# Side-chain preferences of a minibinder against a DUF2071 protein

The target is a DUF2071 domain-containing protein from Gammaproteobacteria. Its site consists of largely hydrophobic strands bordered by loops carrying aromatic residues, prolines and arginines.

Target sequence: MQHVTRGPEPAEQNALPVTDRPWQRLRFADHLVPRPPVSGINVRCRLEHFAIVSYAVDPAQLRRLIPPRFMLDTLMIDGRERGLVSAVPFRNVDFTLAAYPCPYLRMGQTDYRAYIIDRLTGERAVWFFGTTLDSWALPIPRHVWQQPWHRGRLRFDCALDPSASRYEHYRLHTAAPEASVELSLTQRDVPPPTYPGFPDEETALVYLTHPLVGFFHRRRDGHLGAYRVWHDQLKVTPGRLLNARFDFFARLGLVSLAEQQHPHSVLMQPINDFTVFLPPTRLEPE

Starting binder, a helical 65-residue miniprotein: MSPREILLKVFRDIGLHSIADFLDEVFDRHPGLSEEKIVAAIIEVYYLFAYDEEDFKEALDEALS

Structure prediction before any mutation:
């Protein structure tokens, strides 16, 4: 049964399904954009030790956490509909406002996200469940948060192959009250990735790496906020998980500690360049 | 130019004069901190809270208190 047999009715015009998953192909050529104009208050930074560790989860668990404005960008894996979530650790380096010449700020960060489609625009995006940020220069006041930030101390212990392109080991330890991390990755002896649920590798890479907008609940008032970023095509390569403990995913009920040992995929890049457009958008409720 | 003067110019050049005036007062309120540390705090807090000017101002005052 491939079609709803009814014609368009007013209620059905408002509830369009996203059902063409098995053969949907994505191409960078259709999604890469030139960098928009950069204002002096926009952020420029590089992301060092960039990784995307992804898990397939029950879409019902995502639906409860993500506002109805957003469709879940699901896949069919082993005959079941699944959503993807990712933990994305990195270290911001050379972090500054674009017009400020010389601050060399460095901050460890881990984003926790799901993959969505904005019903209002049709744009592929991410939903941010939360972010851990290591800012030794600035304690984050908990009572004035507008994004779900968690203060943490991130310690990276990473070694690249002397040829400068592959991790021999990648370890991350994060001390954070509700979002602690123990992570160990490698790029030694990595089997060819399969990217379950995707028709090919390029589709998986566009899906996982090239959403350029992220949405979140503002903590103070619960309304929606959005960050927009720009980056070129990321040059990620597959990695292999040795061990993972993302306490935040377990506390959300999204990925149990046992499930965290079996990721959907691991993508890694030693360094990349990002632009973050500021101010973020404040969105009104429906 | 000093770190203070450079940072204020960044905001004034794009028309954010109310924020720049507030930031100028923030530097005055923290004479015991280096200008480089105050600039770093402003940049980090603006990244976190730029979506609402009032929330940014409150967050920055709290972070530096």
């Amino acid at each position: 049964m491939q079609h709803v047999t009814r014609g368009p009715e007013p209620a059905e015009q408002n509830a369009l399904p996203v059902t063409d998953r098995p053969w949907q192909r994505l191409r960078f050529a259709d999604h890469l954009v030139p960098r928009p104009p950069v204002s002096g208050i926009n952020v420029r930074c590089r992301l060092e030790h960039f990784a995307i560790v992804s898990y397939a989860v029950d879409p019902a668990q995502l639906r409860r956490l993500i506002p109805p404005r957003f469709m879940l960008d699901t896949l069919m894996i082993d005959g079941r509909e699944r959503g993807l979530v990712s933990a994305v650790p990195f270290r911001n380096v050379d972090f500054t406002l674009a017009a400020y010449p010389c601050p060399y700020l460095r901050m460890g960060q881990t984003d926790y996200r799901a993959y969505i489609i904005d019903r209002l625009t049709g744009e592929r995006a991410v939903w941010f469940f939360g972010t851990t940020l290591d800012s030794w220069a600035l304690p984050i006041p908990r009572h004035v948060w507008q994004q779900p930030w968690h203060r943490g101390r991130l310690r990276f212990d990473c070694a690249l192959d002397p040829s400068a392109s592959r991790y021999e080991h990648y370890r991350l330890h994060t001390a954070a009250p509700e979002a602690s991390v123990e992570l160990s990755l490698t790029q030694r002896d990595v089997p060819p990735p399969t990217y379950p649920g995707f028709p090919d590798e390029e589709t998986a890479l566009v899906y996982l790496t090239h959403p350029l907008v992220g949405f979140f609940h503002r903590r103070r008032d619960g309304h929606l906020g959005a960050y927009r970023v720009w980056h070129d095509q990321l040059k990620v390569t597959p990695g292999r998980l040795l061990n993972a403990r993302f306490d935040f995913f377990a506390r959300l009920g999204l990925v149990s500690l046992a499930e965290q040992q079996h990721p959907h995929s691991v993508l890694m890049q030693p360094i990349n360049d990002f632009t973050v457009f500021l101010p973020p958008t404040r969105l009104e409720p429906e | 130019m000093s770190p203070r003067e450079i940072l204020l110019k960044v905001f004034r050049d794009i028309g954010l004069h109310s924020i720049a005036d507030f930031l100028d007062e923030v530097f005055d309120r923290h004479p015991g901190l280096s200008e480089e540390k105050i600039v770093a705090a402003i940049i980090e807090v603006y990244y976190l809270f730029a979506y609402d000017e009032e929330d940014f101002k409150e967050a920055l005052d709290e972070a530096l208190s």

All structures and effects on binding are computed rather than measured, and may be mistaken. Each design is compared with its parent, the best design so far, and all substitutions are in the binder.

## 1. Tyr47→Asp and Tyr51→Leu

Tyr47, on helix 3, contacts target Phe95, Trp149 and Val276 and hydrogen-bonds to Gln109, while loop residue Tyr51 lies against target Arg218 and Pro280. With aspartate and leucine in their places, the design comes out far behind in the prediction. No reliable pose emerges. Burying a charge may be responsible, but the two effects are not separated.

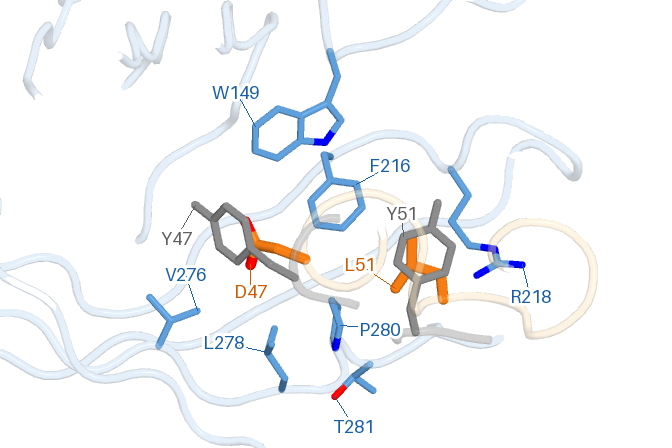
Tyr47→Asp and Tyr51→Leu, with old side chains gray, new ones orange and target residues, including Trp149, Arg218 and Pro280, blue. Here and below, any dashes link polar atoms that lie close in one sampled model; the description keeps to bonds found in a majority of the models.

## 2. Leu48→Ile and Asp55→Glu

Leu48, on helix 3, touches target Leu133 and Trp149, and Asp55, on helix 4, forms a salt bridge with target Arg220. The prediction puts this pair of substitutions ahead, and both are carried forward. Ile48 keeps those contacts and adds a backbone hydrogen bond to target Tyr227. Glu55 pairs with target Arg219 and hydrogen-bonds to the Arg220 backbone, plausibly through its longer reach. Either could supply the gain.

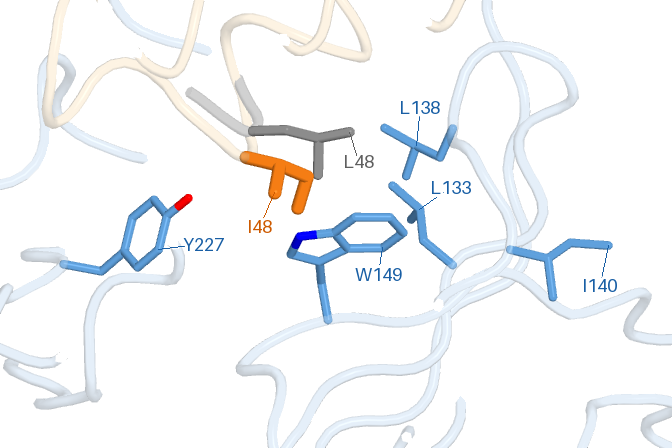
Leu48→Ile among target Leu133, Trp149 and Tyr227.

## 3. Glu36→Tyr and Tyr47→Gln

On helix 3, Glu36 has no persistent partner, whereas Tyr47 sits among target Phe95, Leu133 and Val276. The doubly substituted design falls far behind and cannot be placed with confidence. Both designs lacking Tyr47 lose a defined pose, which suggests that its ring matters, although neither isolates it.

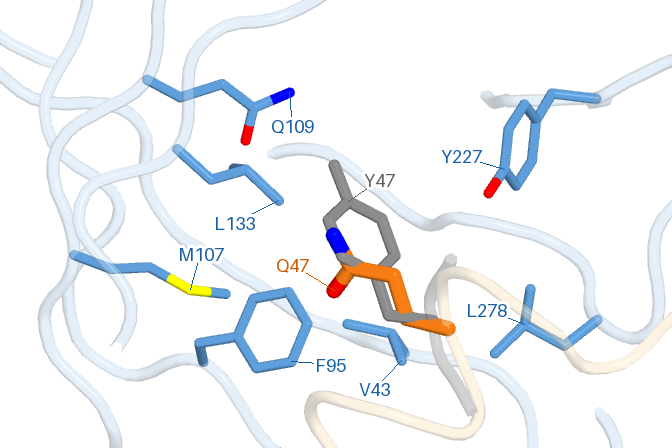
Tyr47→Gln beside target Phe95, Gln109 and Leu133.

## 4. Ile43→Leu

Ile43, on helix 3, fits against target Phe95, Leu97, Tyr100 and Leu105. Its isomer leucine comes out far behind in the prediction. Of those partners, only Leu97 and Leu105 remain, so this hollow appears to select for shape as well as hydrophobicity.

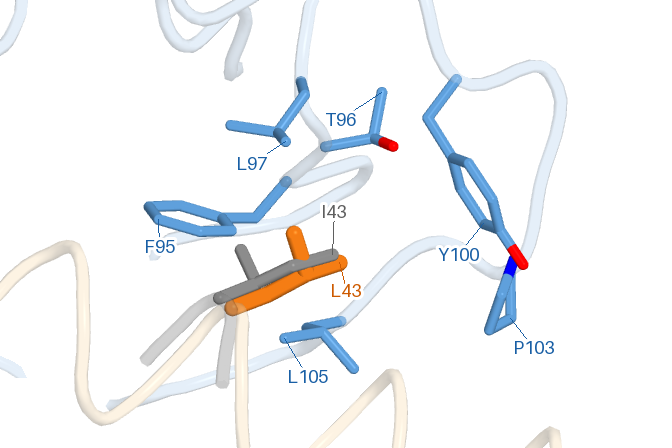
Ile43→Leu among target Phe95, Leu97, Tyr100 and Leu105.

## 5. Ile43→Tyr

In the same hydrophobic hollow, Ile43 becomes tyrosine. This design ends up far behind the parent. The ring touches target Leu97, Tyr100 and Cys102 but misses Phe95 and Leu105, and binder Leu7, Val10 and Tyr47 also lose interactions. Its bulk probably disturbs the seating of helices 1 and 3.

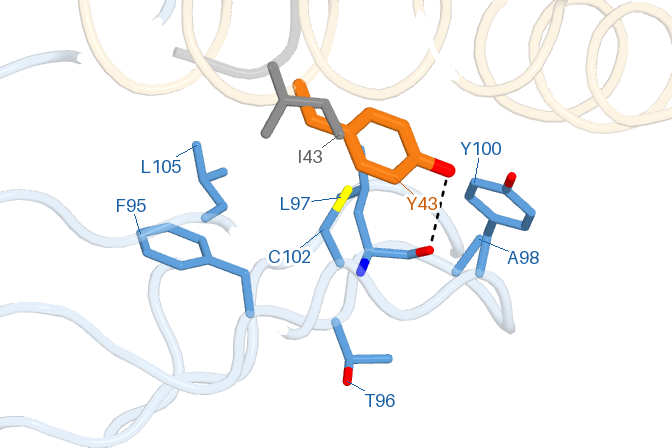
Ile43→Tyr near target Leu97, Tyr100 and Cys102.

## 6. Glu62→Ile

Glu62, on helix 4, only grazes target Pro139. Isoleucine comes out level in the prediction and is not retained. It rests more fully on the proline, but this contact, perhaps being peripheral, brings no evident advantage.

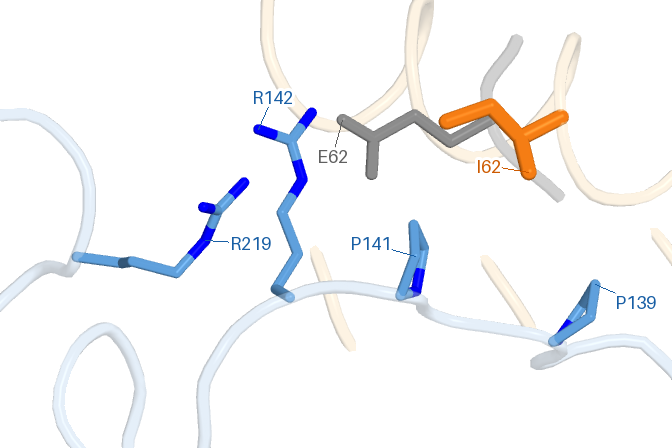
Glu62→Ile near target Pro139 and Pro141.

## 7. Glu36→Lys

Lysine reverses the charge of Glu36, which makes no lasting target contact. The design comes out ahead and becomes the parent. Lys36 merely brushes target Tyr104, so direct contacts explain little; a more favorable charge balance on this acidic binder is one possibility.

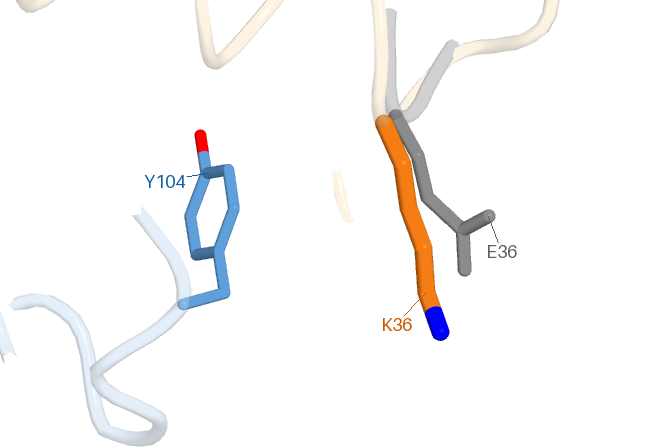
Glu36→Lys beside target Tyr104.

## 8. Ile14→Ser and Phe49→Pro

Ile14, on helix 1, touches target Ile41, and Phe49, at the end of helix 3, touches target Arg219. Together, the substitutions leave the design far behind in the prediction. Ser14 still reaches Ile41, while Pro49 meets target Trp149 and Phe216, and binder Ala50 loses target Pro279. Proline may distort the helix end, and serine offers less nonpolar surface.

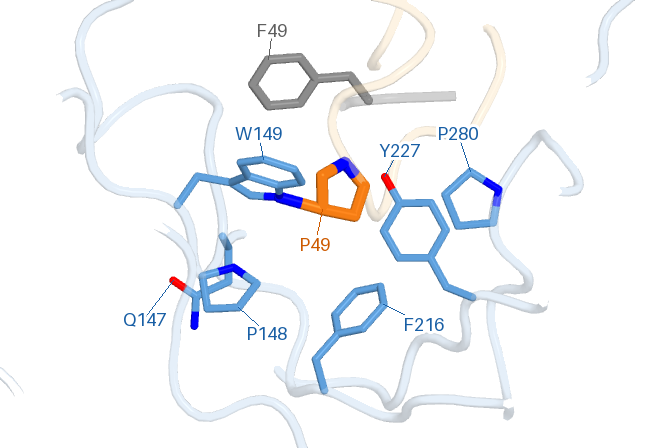
Phe49→Pro near target Trp149 and Phe216, with the parent laid onto the new pose.

## 9. Ile6→Arg

Ile6, on helix 1, rests on target Tyr100 and Pro101. With arginine there, the design lands far behind. Arg6 keeps Tyr100 but loses Pro101, suggesting that a flexible, charged side chain covers these rings less well than a compact hydrophobic one.

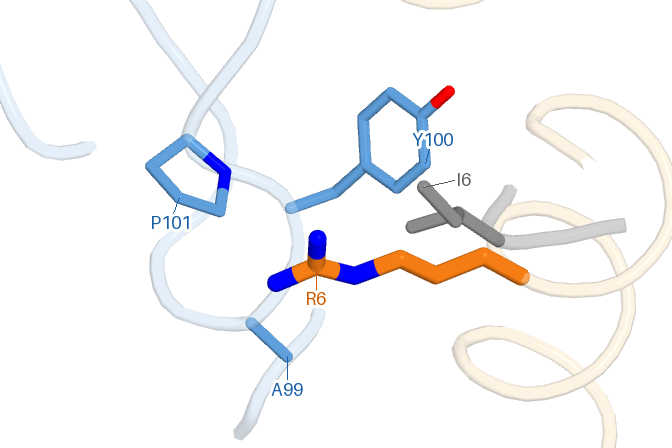
Ile6→Arg against target Tyr100 and Pro101.

## 10. Glu62→Phe

In the current parent, Glu62 lies against target Pro139. The prediction places phenylalanine behind. Its ring scarcely reaches the proline, and since isoleucine is tolerated, size or shape is a likelier cause than the lost charge.

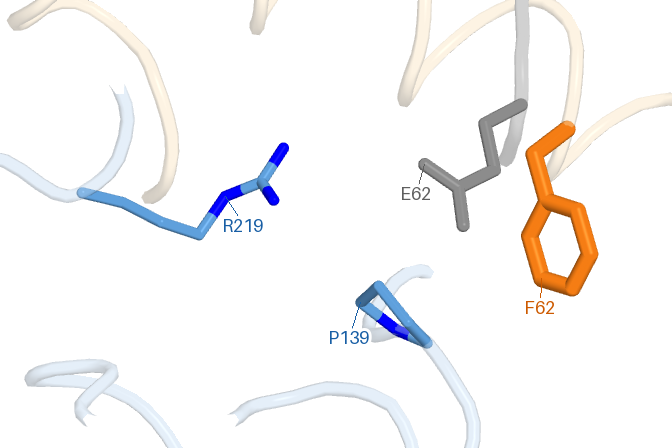
Glu62→Phe near target Pro139 and Arg219.

## 11. Val45→Leu and Tyr51→Gly

Val45, on helix 3, has no regular partner, while Tyr51 contacts target Phe216, Arg218 and Pro280 and hydrogen-bonds to the Arg219 backbone. The design with leucine and glycine comes out ahead, and both join the parent. Leu45 reaches target Ala137, and the Gly51 backbone hydrogen-bonds to target Arg218. Added packing, a more flexible loop or both may outweigh the lost ring.

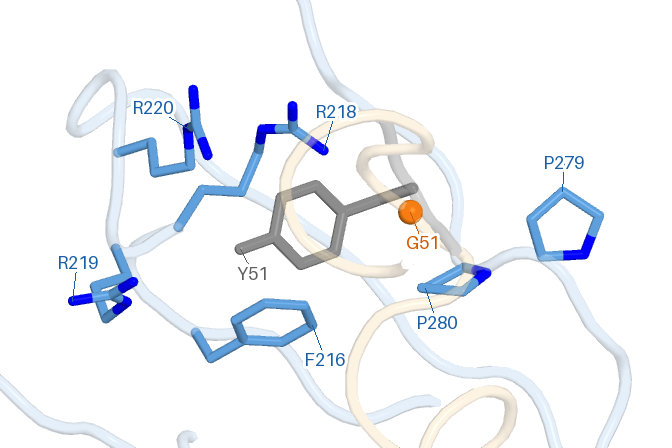
Tyr51→Gly beside target Phe216, Arg218 and Pro280.

## 12. Ala41→Tyr and Glu55→Gln

Ala41, on helix 3, abuts target Trp136, and Glu55 pairs with target Arg219. Substituting both drops the design far behind in the prediction. Tyr41 contacts target Leu138 instead, Gln55 lacks the salt bridge, and helix 1 loses contacts with target Tyr100 and Pro101. Crowding and the lost charge are both plausible causes.

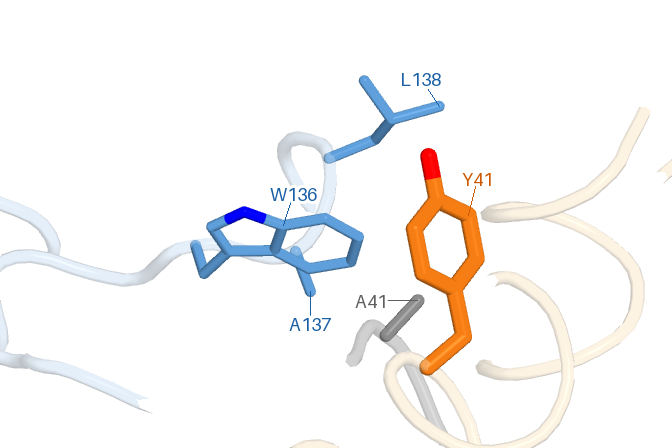
Ala41→Tyr near target Trp136 and Leu138.

## 13. Lys37→Gln

Lys37, on helix 3, lies along target Trp136. The glutamine design comes out far behind its parent. Gln37 holds no stable contact, so lysine's long aliphatic stem, and perhaps its positive charge near the indole ring, seems to suit this tryptophan.

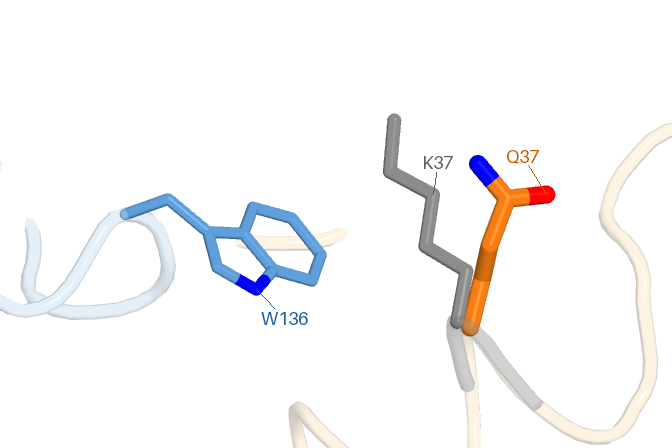
Lys37→Gln beside target Trp136.

## 14. Val10→Trp and Glu58→Tyr

Val10, on helix 1, touches target Ala99 and Tyr100, while Glu58, on helix 4, forms a salt bridge with target Arg220. Making both aromatic puts the design far behind, without a dependable pose. Tryptophan may be too large and tyrosine cannot keep the ion pair, but their shares in the outcome are unknown.

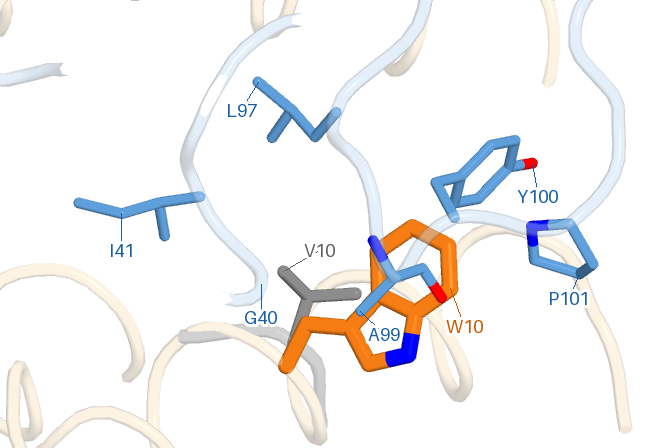
Val10→Trp near target Ile41, Ala99 and Tyr100, laid onto the parent's pose.

## 15. Lys36→Asn

Asparagine replaces Lys36, which lightly touches target Tyr104. In the prediction, this design falls behind. Asn36 only skims target Tyr100 and Tyr104, so packing offers little explanation. Lysine's lead over both glutamate and asparagine is consistent with a preference for positive charge.

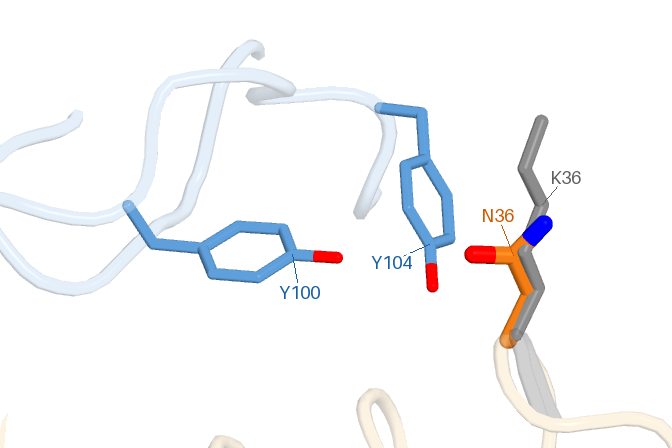
Lys36→Asn near target Tyr100 and Tyr104.

## 16. Phe11→Asp

Phe11, on helix 1, spans target Ile41 and Leu97. Aspartate comes out far behind, and the binder's placement becomes uncertain. A short carboxylate would probably shed water here without finding a polar partner.

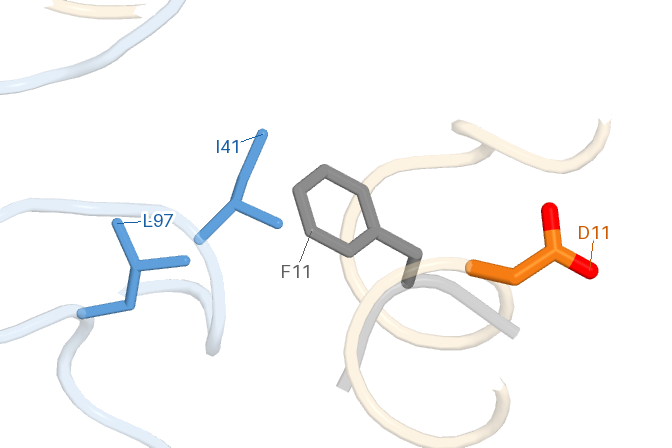
Phe11→Asp beside target Ile41 and Leu97, laid onto the parent's pose.

## 17. Ala41→Asp and Ile48→Pro

Ala41 adjoins target Trp136, while Ile48 contacts target Leu133, Leu138 and Trp149 and bonds through its backbone to Tyr227. The prediction sets the substituted design far behind and yields no trustworthy pose. Proline may disrupt helix 3, aspartate may be poorly tolerated against tryptophan, or both.

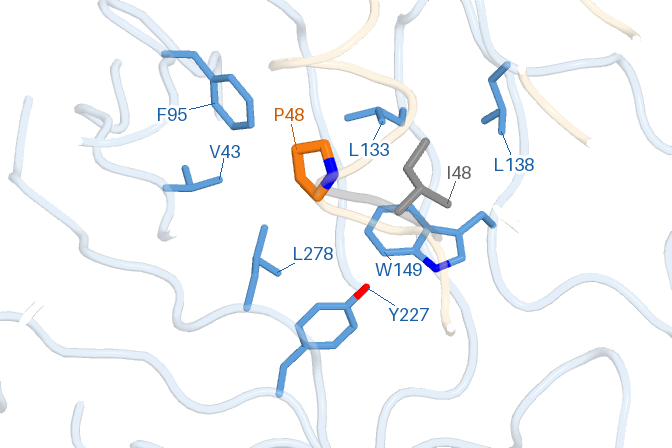
Ile48→Pro among target Leu133, Trp149 and Tyr227, laid onto the parent's pose.

## The preferred interface

Design 11 is the best overall and comes out far ahead of the starting binder, with a confidently predicted interface. It carries Glu36→Lys, Val45→Leu, Leu48→Ile, Tyr51→Gly and Asp55→Glu.

Final sequence: MSPREILLKVFRDIGLHSIADFLDEVFDRHPGLSEKKIVAAIIELYYIFAGDEEEFKEALDEALS

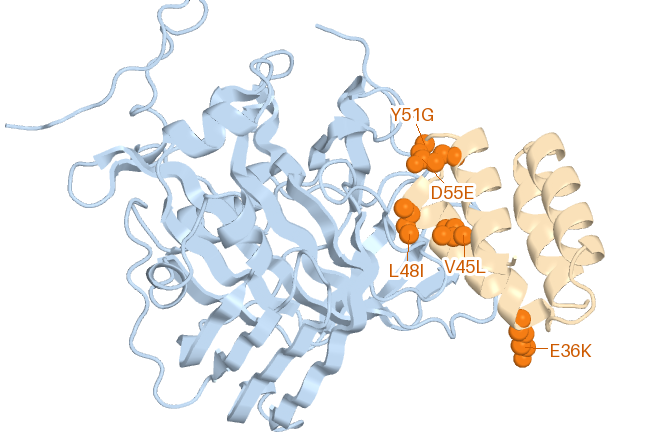
The final complex, with the target pale blue, the binder pale orange and side chains that differ from the start as orange spheres.

The predictions favor a closely fitted hydrophobic center on helix 3. Binder position 43 prefers β-branched isoleucine to leucine or tyrosine against target Phe95, Leu97 and Leu105. Binder Tyr47 combines aromatic packing with a hydrogen bond to target Gln109, and an aliphatic residue at binder position 48 covers target Leu133 and Trp149. On helix 1, nonpolar Ile6, Val10 and Phe11 suit the surface formed by target Ile41, Leu97, Tyr100 and Pro101.

Around this center, the favored binder has lysine at 36, lysine at 37 against target Trp136, and acidic residues at 52, 55 and 58 facing target Arg219 and Arg220. It keeps position 41 small and combines Leu45 with Gly51. Of these outer choices, only the lysines are tested singly. The predictions argue against charges on the hydrophobic face and phenylalanine at 62 and, less certainly, against proline in helix 3 or bulky rings at 10 and 41.